# A minibinder on a tail fiber protein

## How the starting design sat

The starting design was a helical minibinder of 63 residues, set against the strands and loops of a tail fiber protein. Nothing was measured in a lab: every structure and every effect described here was computed.

The target: MANADAARGLSPVAYLSGACYTGAANRYYVPASDGTAIYVGGLVKLAGSADADGTPSVTGNVATGNPVVGVVTSVEFVTRDSTIYRAASTERYVYVADDPNLLFEVQEDSVGGALAVTAVGNTADLIGFTAGSAITGLSTIEIDSSTATATGDGTEDVLIVRLSRRPDNAIGANADWLVRLNNHQFVDGTAGA

The starting binder: GEFVFDPDLSREQLRQLLQRIKQLFDEDDDEEEVNRYMSQLQALYATRFPDEVAAFYKYIKDR

The binder's second helix ran along the target, with N35, M38, S39 and Q42 gathered around target F77, and T47 reaching target S11. From the third helix, P50 rested on target T136 and L138, while Y57 covered target F77, T83 and I84. Binder D29, E31, K61 and R63 surrounded target R80.

Each step mutated the incumbent, meaning the best design up to that point, and was judged against it.

## Around target F77

The first step tested N35R, and the predicted verdict was inconsequential. In the second helix, the asparagine had lain against target F77, V78 and T79 and hydrogen-bonded to the V78 backbone. Arginine kept only the packing on F77 and V78. Binder D29 and E31 let go of target R80, while I60 settled against F77 and R80, so gains may have offset losses. N35 stayed.

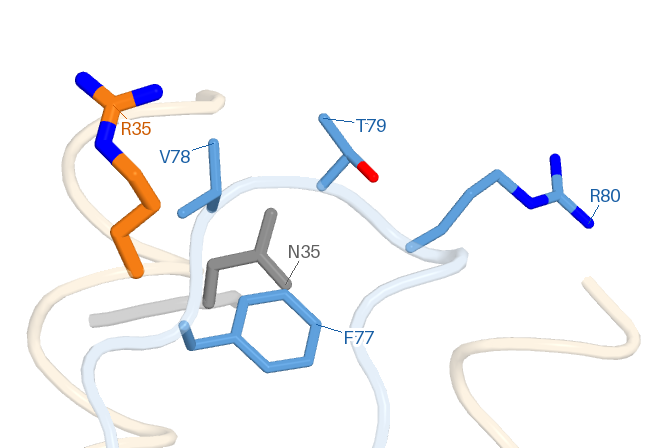
N35R beside target F77, V78, T79 and R80, with the old side chain gray, the new one orange and the target's residues blue. In every panel, a dashed line is a polar contact in that particular model; the text counts only contacts that most of the models share.

The Y57N variant, by prediction, should bind far less tightly than the incumbent. The tyrosine had spread across target F77, T83 and I84, whereas the small, polar asparagine only grazed I84. Binder S39 also lost its hydrogen bond to the F77 backbone. This largely hydrophobic patch seemed to need a broad side chain over it.

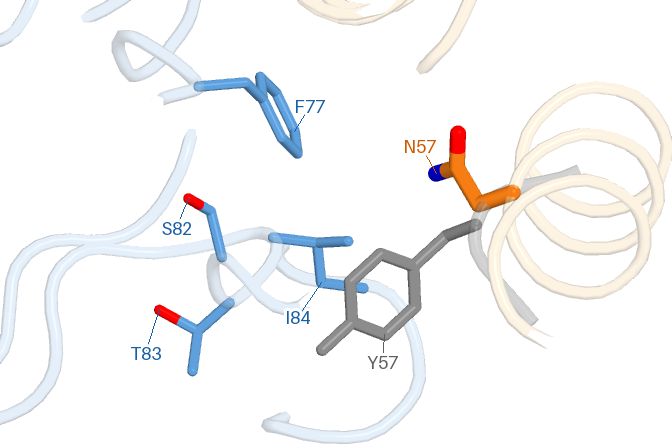
Y57N with target F77, S82, T83 and I84.

Next came Q42Y against the incumbent, with a large predicted advantage to the incumbent. The glutamine had fitted among target V40, S74 and F77, hydrogen-bonding to the backbones of V75 and I84. With tyrosine, no reliable placement of the binder emerged, so there were no new contacts to read. Plausibly, a rigid ring could neither fit there nor replace an amide that both donates and accepts hydrogen bonds.

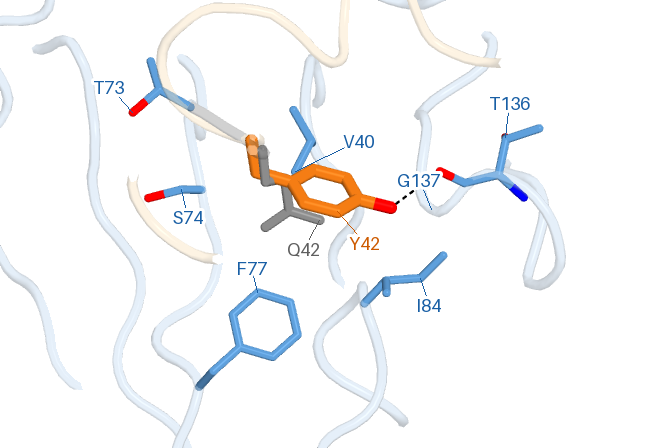
Q42Y among target V40, T73, S74, F77, I84, T136 and G137.

With M38W, the modelled complex held about as well as before. Methionine had packed on target F77; tryptophan did so too, reached I84 and hydrogen-bonded to the V75 backbone. Neighboring binder residues gained contacts with target T73, S74 and Y95, but D29 and E31 again released R80. The ring apparently fitted without a net benefit, and M38 remained.

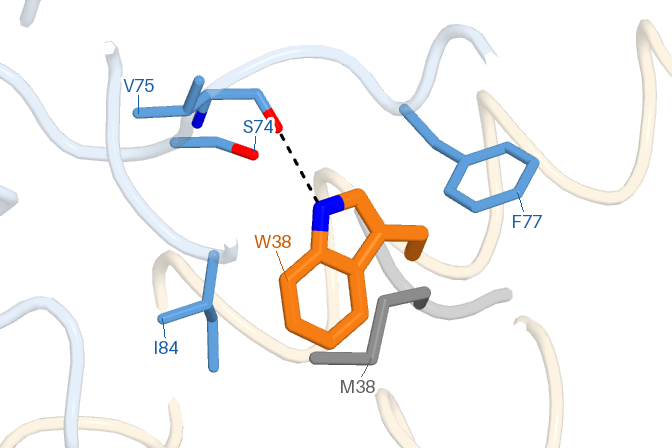
M38W next to target S74, V75, F77 and I84.

## The target's strands and the L138 loop

The computed verdict on A46S was that it made little difference. This second-helix alanine had only brushed target L138, and serine brushed both T136 and L138. One small side chain seemed as good as the other, so the alanine stayed.

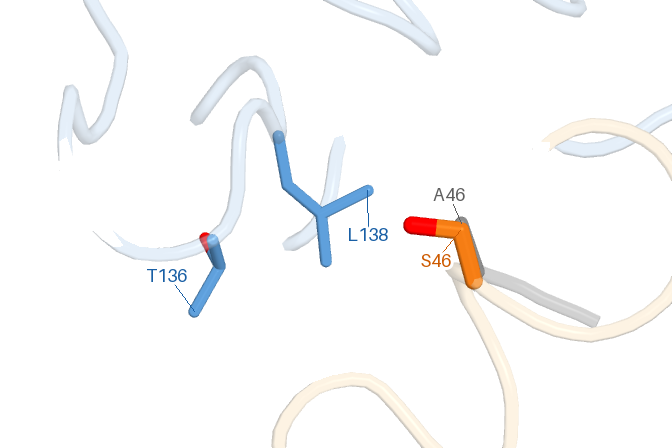
A46S near target T136 and L138.

The S39T variant was expected to bind more tightly than the incumbent. Threonine preserved serine's hydrogen bond to the target F77 backbone, packed against Y95 and added a hydrogen bond from its own backbone to S74. Binder Q42 also gained a hydrogen bond to S74. The extra methyl group probably improved the fit while leaving the hydroxyl available. This design became the incumbent.

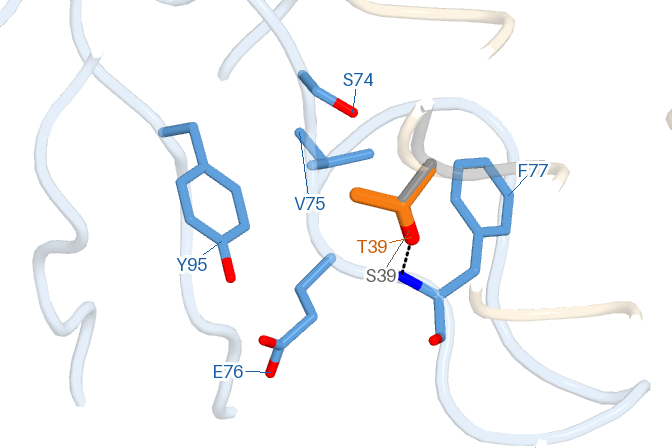
S39T with target S74, V75, E76, F77 and Y95.

P50A against the new incumbent was a predicted tie. Early in the third helix, proline had touched target T136 and L138, and alanine retained only T136. The contact with L138 appeared dispensable, but the mutation was not adopted.

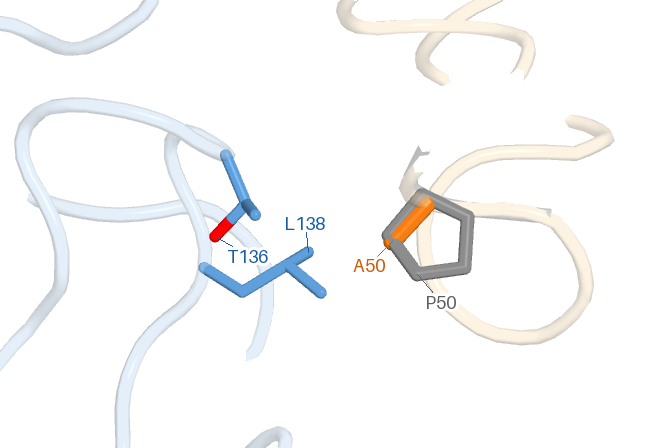
P50A opposite target T136 and L138.

## The third helix and its neighbors

Owing to P50V and K61F together, the modelled complex weakened sharply. Valine kept proline's contacts with target T136 and L138 and added R8. Lysine had packed on target R80 and hydrogen-bonded to its backbone, whereas phenylalanine lay against I84 instead. Binder Y57 slipped off F77 and T83, and T47 stopped packing on S11. The phenylalanine may have disturbed Y57, but neither mutation was tested alone.

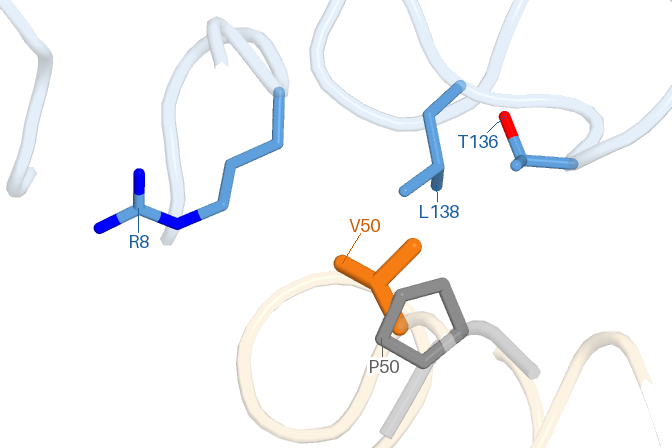
P50V, one of the paired mutations, with target R8, T136 and L138.

For I60G, the predicted verdict was strongly detrimental. Isoleucine had leaned on target R80, which glycine scarcely reached, and binder P50 lost touch with T136. Glycine offers no side chain for packing and tends to loosen helices, and either effect could have mattered.

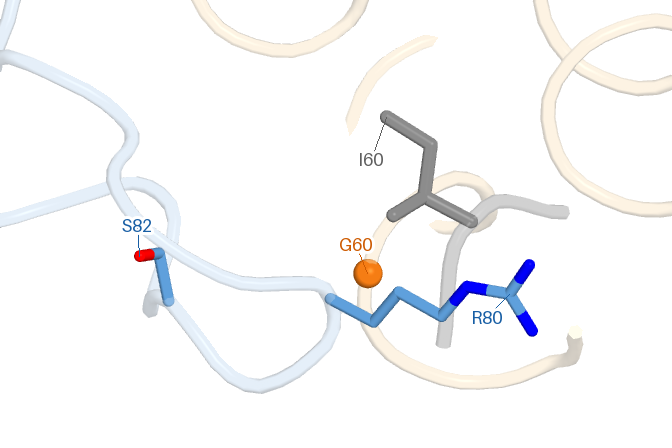
I60G beside target R80 and S82.

The A46V variant should bind much more weakly than the incumbent, according to the prediction. Where alanine had skimmed target L138, valine pressed on both V40 and L138, and the binder shifted. Binder K22, F25 and D26 now met target R80, but E31 lost its hydrogen bond to the R80 backbone, T39 its bond to S74, and Q42 its packing on V40. Since serine had been tolerated, the likely trouble was valine's branched bulk.

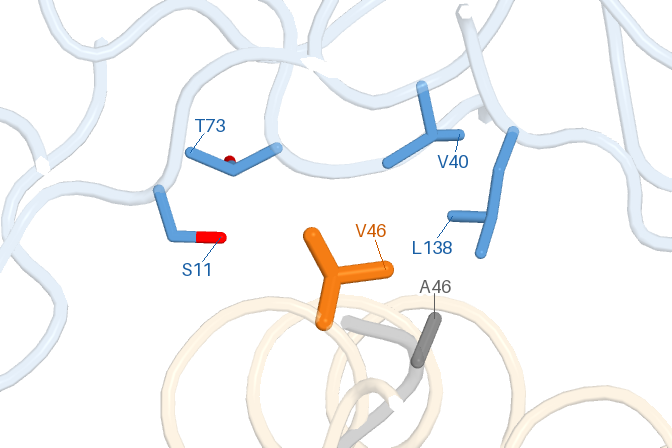
A46V among target S11, V40, T73 and L138.

## From target R80 to the S11 edge

R63Y against the incumbent gave a large predicted advantage to the incumbent. The binder's terminal arginine had sat near target R80, positive beside positive, so removing its charge might have looked helpful. Yet tyrosine found no lasting contact, and the binder moved. Its F5, F25 and P50 made new contacts, while T39 and Q42 lost their hydrogen bonds to S74, and T47 its bond to S11. The contacts did not explain why a terminal mutation reached so far.

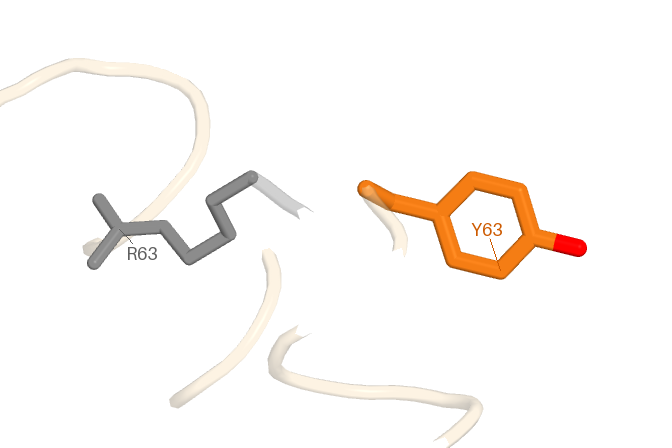
R63Y, with the old binder laid onto the new pose and no target residue close enough to be drawn.

With T39L, the modelled complex weakened. Leucine packed on target S74 and Y95, but threonine's hydrogen bonds to S74 and the F77 backbone vanished, as did the bond from binder Q42 to S74. Taken with serine's result, this suggested that the position wanted a hydroxyl plus modest bulk, which hydrophobic packing alone could not replace.

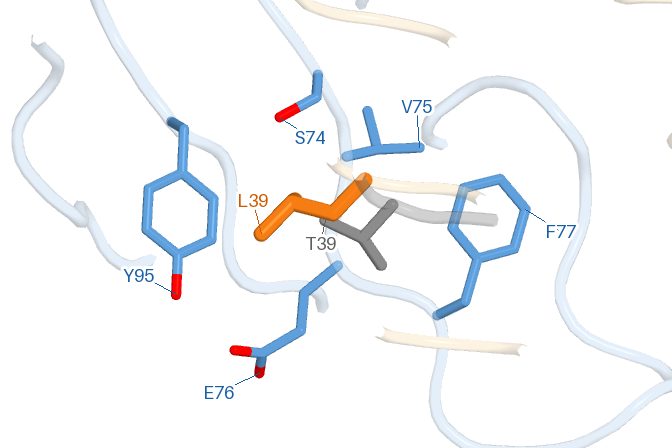
T39L with target S74, V75, E76, F77 and Y95.

The next step paired T47Q with A54V, and the computed verdict was beneficial. Threonine had touched and hydrogen-bonded to target S11. The longer glutamine reached the backbones of R8 and L10 with hydrogen bonds and packed on S11 and V40. In the third helix, alanine had hardly met target I84 and I135, whereas valine rested on T136. Either extension could have helped, and the credit could not be divided. Both joined S39T in the incumbent.

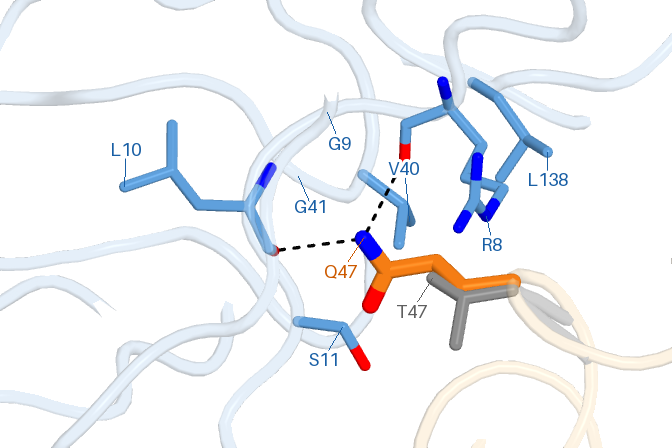
T47Q, one of the paired mutations, with target R8, G9, L10, S11, V40, G41 and L138.

The variant carrying D29H and P50T was expected to bind about as well as the incumbent. Histidine gave up the loop aspartate's salt bridge to target R80 and found no stable partner, while threonine kept proline's contacts with T136 and L138. Binder Q47 and Y57 gained hydrogen bonds to S11 and the S82 backbone, and I60 left R80. The salt bridge looked expendable, at least in this combination. Neither mutation was kept.

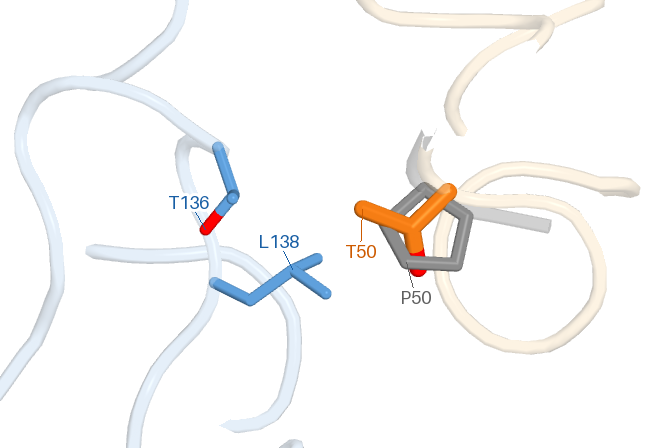
P50T, one of the paired mutations, facing target T136 and L138.

E31D with M38E, set against the incumbent, left the incumbent far ahead in predicted binding. E31 had packed on target T79 and held R80 through a salt bridge and a hydrogen bond to its backbone, while M38 had lain on F77. The variant yielded no trustworthy pose. Aspartate may have been too short, or glutamate's charge unwelcome beside F77; the pairing left that open.

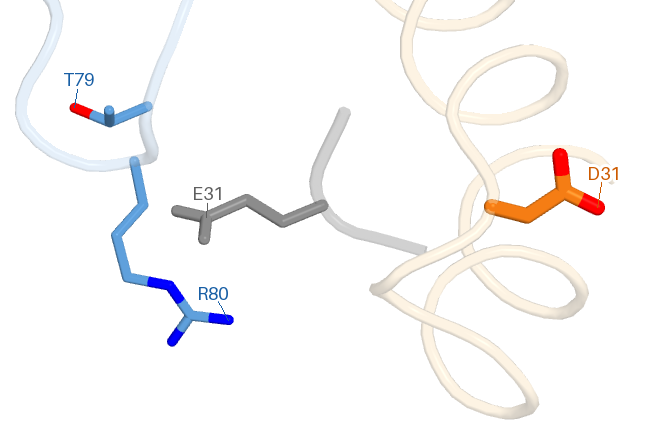
E31D near target T79 and R80, with the variant laid onto the earlier design's pose.

## The whole interface

The best design carried S39T, T47Q and A54V. Its interface was modelled with confidence, and its predicted binding was far better than that of the start.

Its sequence: GEFVFDPDLSREQLRQLLQRIKQLFDEDDDEEEVNRYMTQLQALYAQRFPDEVVAFYKYIKDR

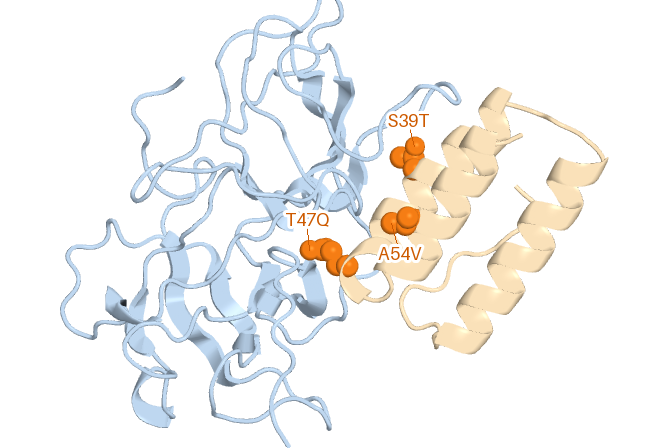
The whole final complex, target pale blue and binder pale orange, with the side chains that differ from the start as orange spheres.

The predictions favored a binder that covered the target's F77 patch and hydrogen-bonded to the exposed backbone around it. That meant glutamine at binder position 42, threonine at 39, a broad aromatic at 57 and an uncharged, hydrophobic side chain at 38. Glutamine at 47 and valine at 54 were favored as a pair, reaching toward target R8, L10 and T136.

Around target R80, the predictions supported keeping I60 and R63 and, less certainly, E31 and K61. Positions 29, 35 and 50 looked more forgiving, while 46 needed to stay small. They argued against bulk at 42 or 46, stripping down 57 or 60, and trading the hydroxyl at 39 for a purely hydrophobic side chain.